User: I'd like to learn what makes a nanobody better against one target, a DUF3006 domain-containing protein from Bacillota. Here are the two sequences, each numbered straight along the chain as shown.
Target: MAISERQAMVIDRIVDGVWAVLLSGDGQKQLTVPVEKLPAGSREGMWLQVRLEDGRLVEAELDLEKTEEVKARIQLKRARLLERMQRREGGT
Starting nanobody: QVQLVESGGGLVQAGGSLRLSCAASGFTTNNYGMAWYRQAPGKEREWVAAIHMINDFTKYADSVKGRFTISRDNAKNTVYLQMNSLKPEDTAVYYCYVLNGLEYWGQGTQVTVSA

Predicted starting complex, target first:
Amino acid sequence: MAISERQAMVIDRIVDGVWAVLLSGDGQKQLTVPVEKLPAGSREGMWLQVRLEDGRLVEAELDLEKTEEVKARIQLKRARLLERMQRREGGT
Amino acid sequence: QVQLVESGGGLVQAGGSLRLSCAASGFTTNNYGMAWYRQAPGKEREWVAAIHMINDFTKYADSVKGRFTISRDNAKNTVYLQMNSLKPEDTAVYYCYVLNGLEYWGQGTQVTVSA
């Protein structure tokens, strides 16, 4: 029986322009797929909504909203670190 | 433990054929990519052909298109490279490669094509 599964995955890296390594949001699953099976414009760090059937990639769509959401969260975390560093340097 | 075992290299005259094999073991699923690379003396290692073990995907370097065919036998966890119409410039050590989150390389097998 075919097992169909939809989930969010991030493009962790692209190897030699041939392969993409995808990671699940919790980082516990990984999947290696051909780059040619990904949507046009796919780049490292972008999120995808993927559908798998028996482990095969049958659909992939860029999730630009999640990509920007995660990017913004990382930028906010960095800004908070910088603010804490500036408070320490600015004294007691 | 992951192992890649290559075979089928050798000496052949130009215009001849060879078939390389790479048997993979130690993987828990077939959901990974395999490829062949080659490296001639004094040159950078170059990608030759790629196949995904469960997706329908094959790809070839321009220099080997129409002459080389990559295939798989999932019952044996083995990938083949059929090399036809061989040329002296195909002379190299041929490496089996697996990408399954991590990279794995075979030991290499020598292919020598004499004029």
Where on the target does this nanobody sit?

Expert: Mostly on strands. Target residues Val15, Val18, Trp19, Val21, Val33 and Pro34 give the site a greasy character, with Trp19 touched by several binder residues. Around them lie polar and charged groups: Arg13, Asp16, Gln30, Thr32, Glu36, Lys37 and Arg56. Both the structures and the verdicts we'll discuss are computed, not measured: a structure prediction model's scoring of the interface stands behind every statement about binding.

User: And what does the binder bring to it?

Expert: All three CDRs take part in the modelled complex. In CDR2, binder Phe57 packs against Val18, Trp19, Pro34 and Glu36, His52 against Trp19 and Pro34, and Lys59 forms a salt bridge with Glu36. In CDR3, Leu99 covers Val15, Trp19, Val21 and Thr32, while the backbone of Gly101 hydrogen-bonds to Arg13 and Thr32. From CDR1, the Asn31 side chain hydrogen-bonds to the backbone of Gly55. Framework residue Tyr37 hydrogen-bonds to Asp16. This is the working design until a variant improves on it.

User: Let's begin in CDR3. Asn100 only grazes target residues Gln30 and Thr32. Is binding better after N100K, or not?

Expert: Not. It's predicted to be far worse, so the working design keeps Asn100. The model doesn't settle on a reliable placement for this variant, so there are no new contacts to read. Lysine is longer than asparagine and positively charged, and that may suit this spot poorly.

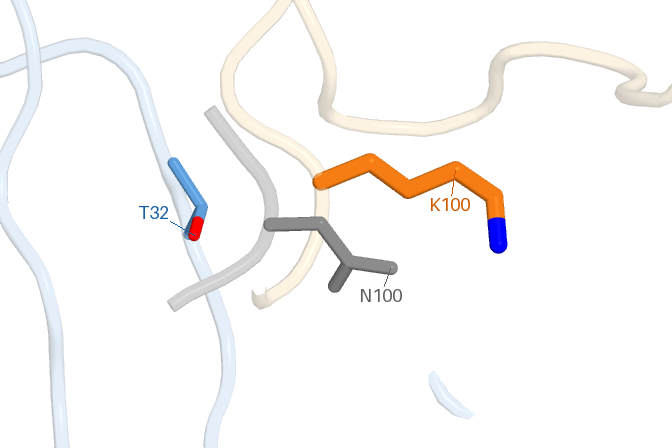
Close-up of N100K beside target residue Thr32, with the old side chain in gray, the new one in orange and the target in blue. Each close-up shows one of several predicted models, with close polar atoms joined by dashes; only those that persist from model to model count as bonds in the text.

User: Now Phe57 in CDR2, which lies against Val18, Trp19, Pro34 and Glu36. Could I trouble you to assess whether F57Y turns this into a better or a worse binder?

Expert: A worse binder, by prediction, and the working design keeps Phe57. The variant's pose is too uncertain to say what Tyr57 would touch. The mutation keeps the aromatic ring but adds a polar hydroxyl, which is perhaps unwelcome in a largely greasy contact.

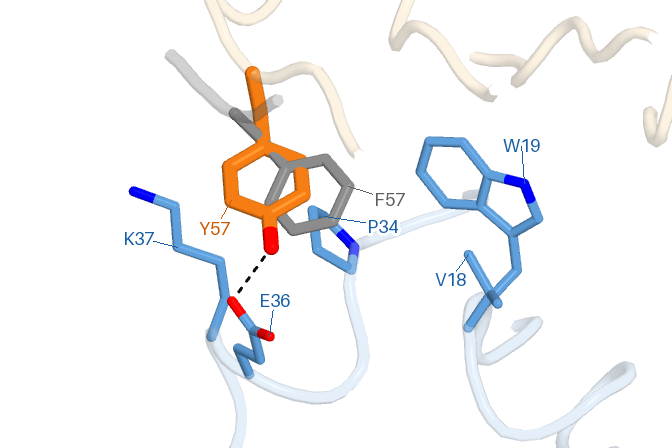
Close-up of F57Y with target residues Val18, Trp19, Pro34, Glu36 and Lys37.

User: What happens to affinity for the target when H52Q is introduced into CDR2?

Expert: His52 does two jobs: it packs on Trp19 and Pro34, and its side chain hydrogen-bonds to the backbone of Thr32. With glutamine there, predicted affinity falls a long way, and the working design is unchanged. No trustworthy set of contacts emerges for Gln52. Glutamine is still polar, but it has no aromatic ring to lay against Trp19 and Pro34, which is a likely part of the problem.

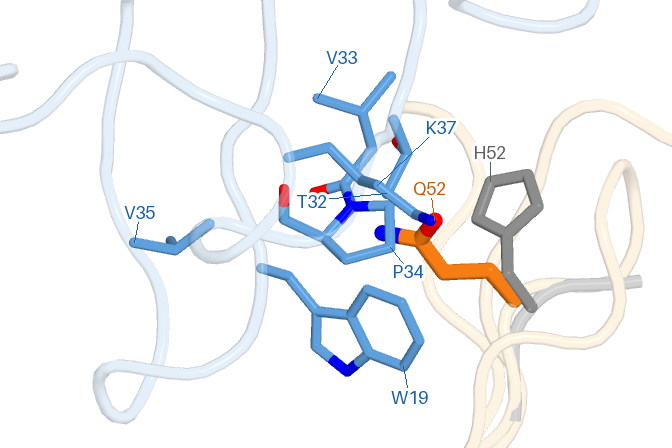
Close-up of H52Q, laid onto the earlier design's pose, with target residues Trp19, Thr32, Val33, Pro34, Val35 and Lys37.

User: In CDR1, Gly33 lightly touches Trp19 and Thr32. Is binding better or worse after G33T?

Expert: Worse, and by a wide margin in the prediction. Gly33 stays in the working design. The model can't place this variant with confidence, so its contacts remain unknown. Glycine has no side chain, whereas threonine adds a branched one, so crowding near Trp19 is a reasonable suspicion.

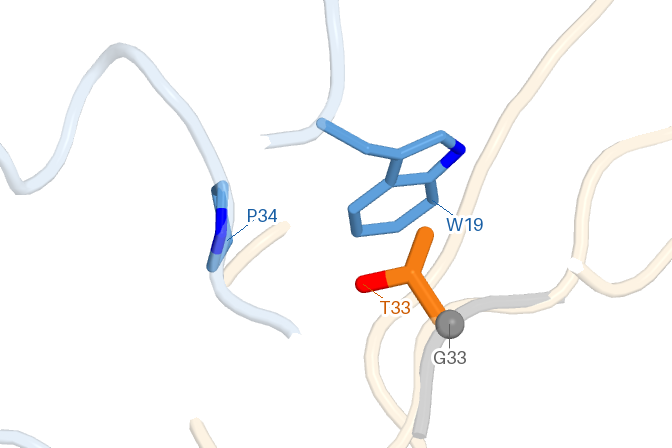
Close-up of G33T, laid onto the earlier design's pose, with target residues Trp19 and Pro34.

User: Back to His52, with its packing on Trp19 and Pro34 and its hydrogen bond to the backbone of Thr32. Does H52V make a better or a worse binder?

Expert: A much worse one, according to the model, so His52 remains. Again the pose is unreliable and shows no dependable contacts for Val52. Valine is greasy where glutamine is polar, yet both are predicted to do badly. What they share is the lack of an aromatic ring, which fits the idea that the ring matters here.

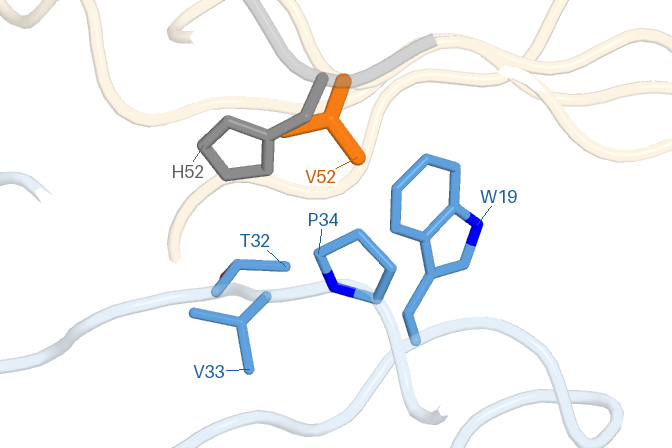
Close-up of H52V with target residues Trp19, Thr32, Val33 and Pro34.

User: Leu99 in CDR3 packs on Val15, Trp19, Val21 and Thr32. How does affinity respond to L99P?

Expert: It's predicted to fall steeply, and the working design holds on to Leu99. The modelled position of the variant is too doubtful to list what Pro99 meets. Proline stiffens the backbone, so it may disturb the shape of the CDR3 loop as well as changing the side chain.

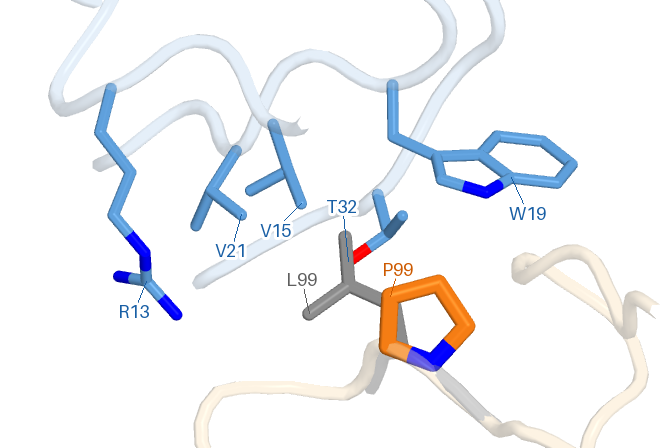
Close-up of L99P, laid onto the earlier design's pose, with target residues Arg13, Val15, Trp19, Val21 and Thr32.

User: Met34 in CDR1 makes only slight contact with Trp19. Is binding better after M34I, or not?

Expert: Not better; it's predicted to be worse, though not drastically so. Met34 stays. The model gives no firm pose for Ile34, and the slight contact that Met34 makes doesn't explain the drop.

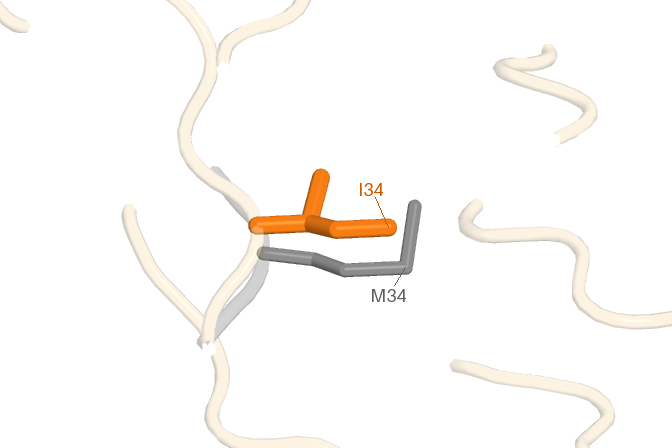
Close-up of M34I, where no target residue lies near enough to be drawn.

User: Next is Asn55 in CDR2, which skims Val33, Pro34, Arg56 and Leu57. Could you judge whether N55L gives a better or a worse binder?

Expert: A far better one, the model predicts, so the working design now carries Leu55. The new side chain packs on Val33 and Arg56, where asparagine made only loose contact. The likely reason is that a greasy leucine suits Val33 and the carbon chain of Arg56 better than a polar amide does.

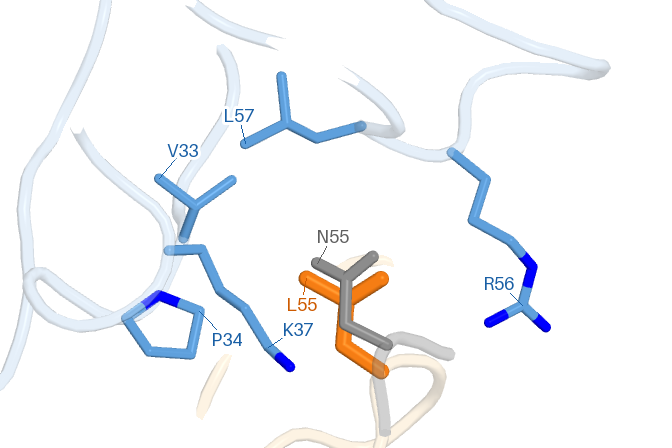
Close-up of N55L with target residues Val33, Pro34, Lys37, Arg56 and Leu57.

User: With Leu55 in place, what happens to affinity when G101E goes into CDR3?

Expert: In the working design, the backbone of Gly101 hydrogen-bonds to Arg13, Gln30 and Thr32. With G101E, predicted affinity drops heavily, so Gly101 is kept. The variant has no dependable pose, and whether those hydrogen bonds survive can't be read. Glutamate puts a sizeable side chain where there was none, which may keep the loop from sitting as close.

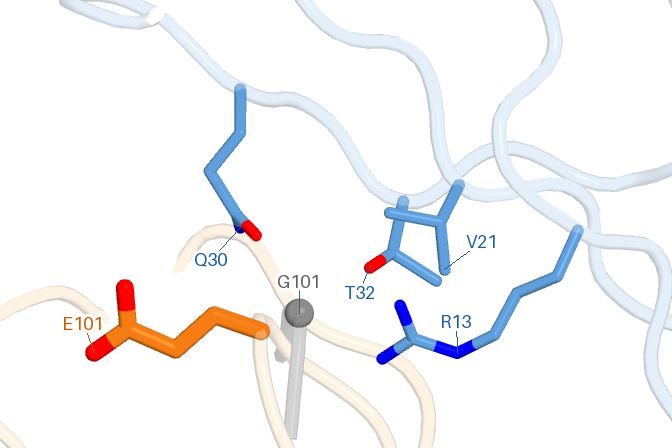
Close-up of G101E with target residues Arg13, Val21, Gln30 and Thr32.

User: Leu55 now packs on Val33 and Arg56. Is binding better still after L55V?

Expert: No, it's predicted to be worse, and Leu55 stays. Val55 makes only light contact with Pro34 and Lys37, and the backbone hydrogen bond from neighboring Asp56 to Lys37 disappears from the model. Valine is greasy too, but shorter, so it probably can't fill the space that leucine does.

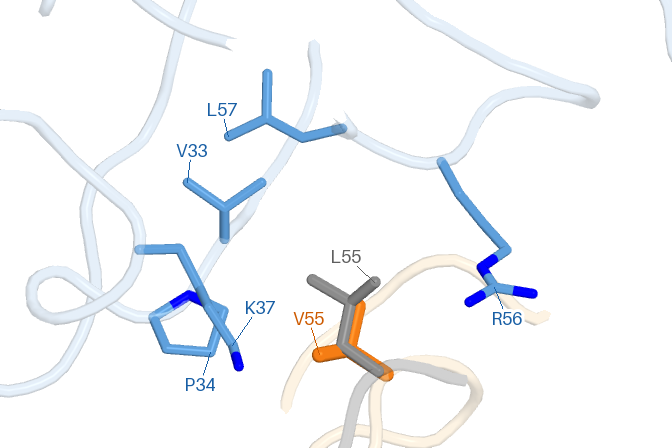
Close-up of L55V with target residues Val33, Pro34, Lys37, Arg56 and Leu57.

User: Let's return to Leu99, against Val15, Trp19, Val21 and Thr32. Does L99Q make a better or a worse binder?

Expert: Neither; the prediction has it comparable, and with no gain the working design keeps Leu99. Gln99 still packs on Trp19 and Thr32 but no longer on Val15 or Val21. Two hydrogen bonds to Gln30 also vanish, one from Asn100 and one from the backbone of Gly101. Those losses would suggest a weaker binder, so the contacts don't explain why the prediction holds level.

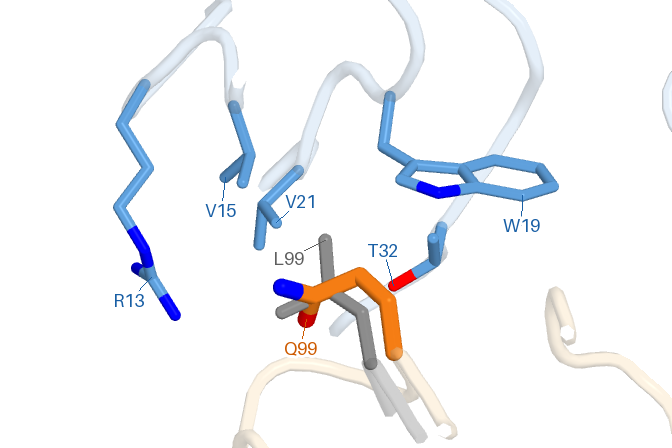
Close-up of L99Q with target residues Arg13, Val15, Trp19, Val21 and Thr32.

User: Ile54 in CDR2 packs on Arg56. What does I54V do to affinity?

Expert: Predicted affinity holds steady, so Ile54 remains in the working design. Val54 packs on Arg56 just as isoleucine did. The two side chains are both greasy and branched, and differ by a single carbon, so a small effect is plausible.

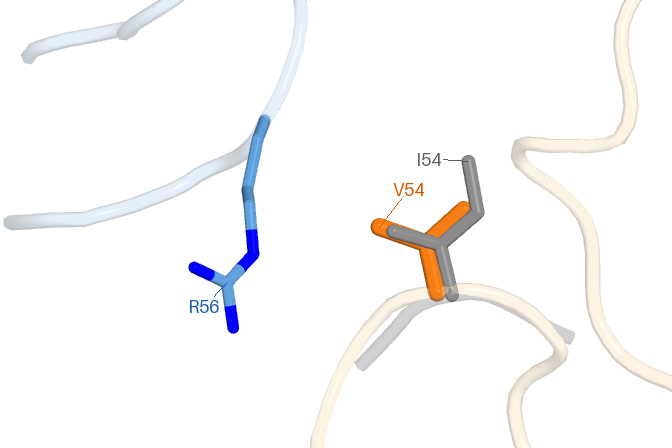
Close-up of I54V with target residue Arg56.

User: Ala50, at the start of CDR2, packs on Trp19. Is binding better or worse after A50N?

Expert: Worse, by prediction, and Ala50 stays. Asn50 still packs on Trp19, and Asn31 even gains contacts: packing on Leu31 and a backbone-to-backbone hydrogen bond with Thr32. Against that, framework residue Trp47 loses its packing on Val18. Asparagine is larger and more polar than alanine, so it may fit less comfortably among these greasy neighbors.

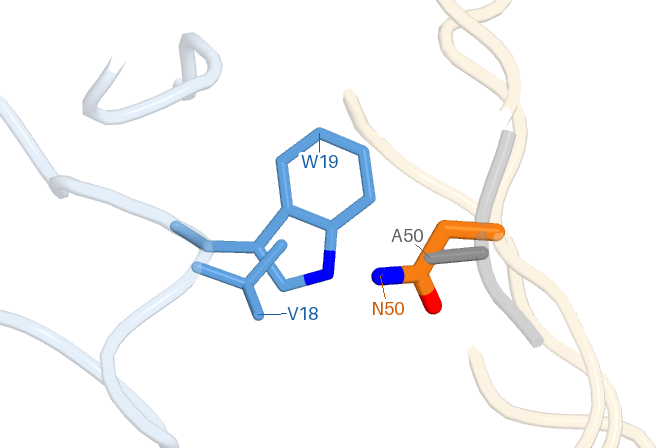
Close-up of A50N with target residues Val18 and Trp19.

User: Leu99 once more, with the same four target neighbors. Would L99F give a better or a worse binder?

Expert: A far worse one, the model predicts, and the working design is unchanged. No reliable pose comes with it, so Phe99's contacts can't be described. Phenylalanine is greasy like leucine but bulkier, and there may not be room for its ring.

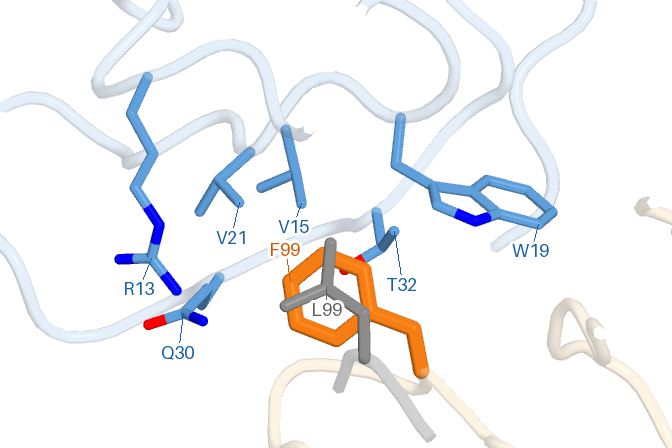
Close-up of L99F with target residues Arg13, Val15, Trp19, Val21, Gln30 and Thr32.

User: And Gly101, whose backbone bonds to Arg13, Gln30 and Thr32? How does affinity change with G101V?

Expert: It's predicted to fall sharply, so Gly101 stays. As with glutamate, the variant's placement is too uncertain to give contacts. Valine is uncharged, so charge alone doesn't account for both results; the simpler shared reason is that any added side chain may crowd this close approach.

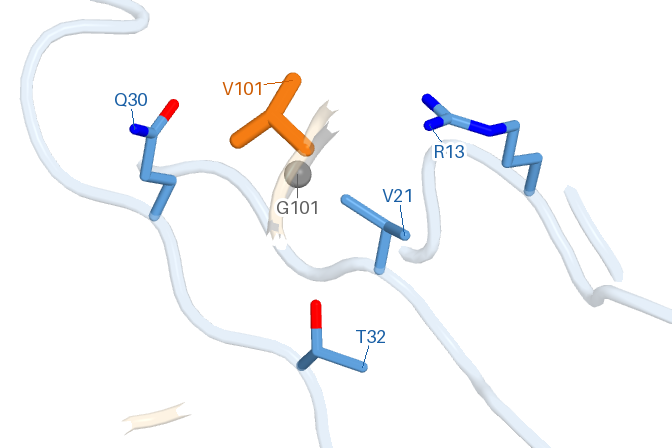
Close-up of G101V with target residues Arg13, Val21, Gln30 and Thr32.

User: Ile54 packs on Arg56, and valine there did the same. Is binding better after I54L, or not?

Expert: Better, in the prediction, by a plain margin, and Leu54 joins the working design. It packs on Arg56, as isoleucine and valine do. Leucine's different branching may let it lie better there, but the listed contacts look the same and don't explain the gain.

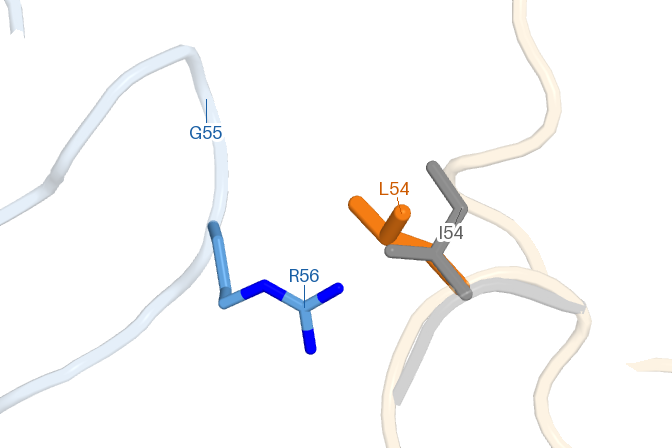
Close-up of I54L with target residues Gly55 and Arg56.

User: So which design comes out best overall?

Expert: The one carrying N55L and I54L together, predicted to bind far better than the starting nanobody. The model is moderately confident in its interface, and whether it binds in reality is unknown.
Final nanobody: QVQLVESGGGLVQAGGSLRLSCAASGFTTNNYGMAWYRQAPGKEREWVAAIHMLLDFTKYADSVKGRFTISRDNAKNTVYLQMNSLKPEDTAVYYCYVLNGLEYWGQGTQVTVSA

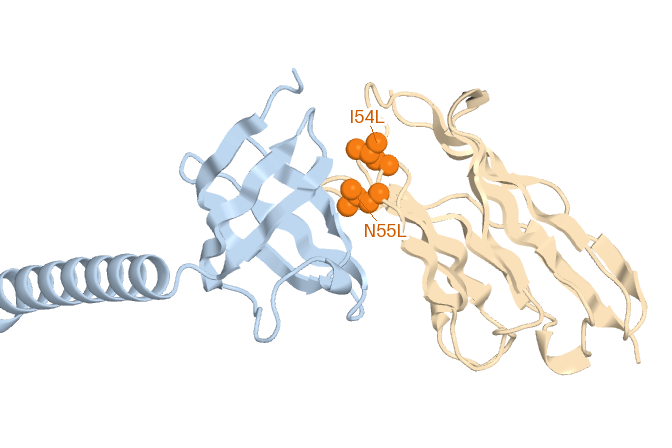
The whole final complex, with the target in pale blue, the binder in pale orange, and the side chains that differ from the start shown as orange spheres.

User: What should I take away about what this target wants from a binder?

Expert: The predictions favor a greasy, closely fitted surface over Trp19 and its neighbors, with polar contacts around it. In CDR2, they favor leucine at position 55, packing on Val33 and Arg56; asparagine and the shorter valine both do less well. Position 54, beside Arg56, also favors leucine, with isoleucine and valine about level behind it. His52 seems to need its aromatic ring, since glutamine and valine both fare far worse. Phe57 is preferred to tyrosine, and small Ala50 to asparagine.

In CDR3, Gly101 is best left without a side chain, so its backbone can reach Arg13, Gln30 and Thr32. Position 99 accepts leucine or glutamine about equally, so a greasy residue isn't strictly required, but proline and phenylalanine are strongly disfavored. At position 100, asparagine is favored over lysine. In CDR1, the predictions favor keeping Gly33 and Met34, though the reason for Met34 is unclear.

Asn31, Tyr37, Asp56 and Lys59 are never varied. Their modelled bonds to Gly55, Asp16, Lys37 and Glu36 are reasons to keep them, not proof that they're essential. Above all, avoid adding bulk where the loops sit close to the target, and avoid trading away the ring at position 52.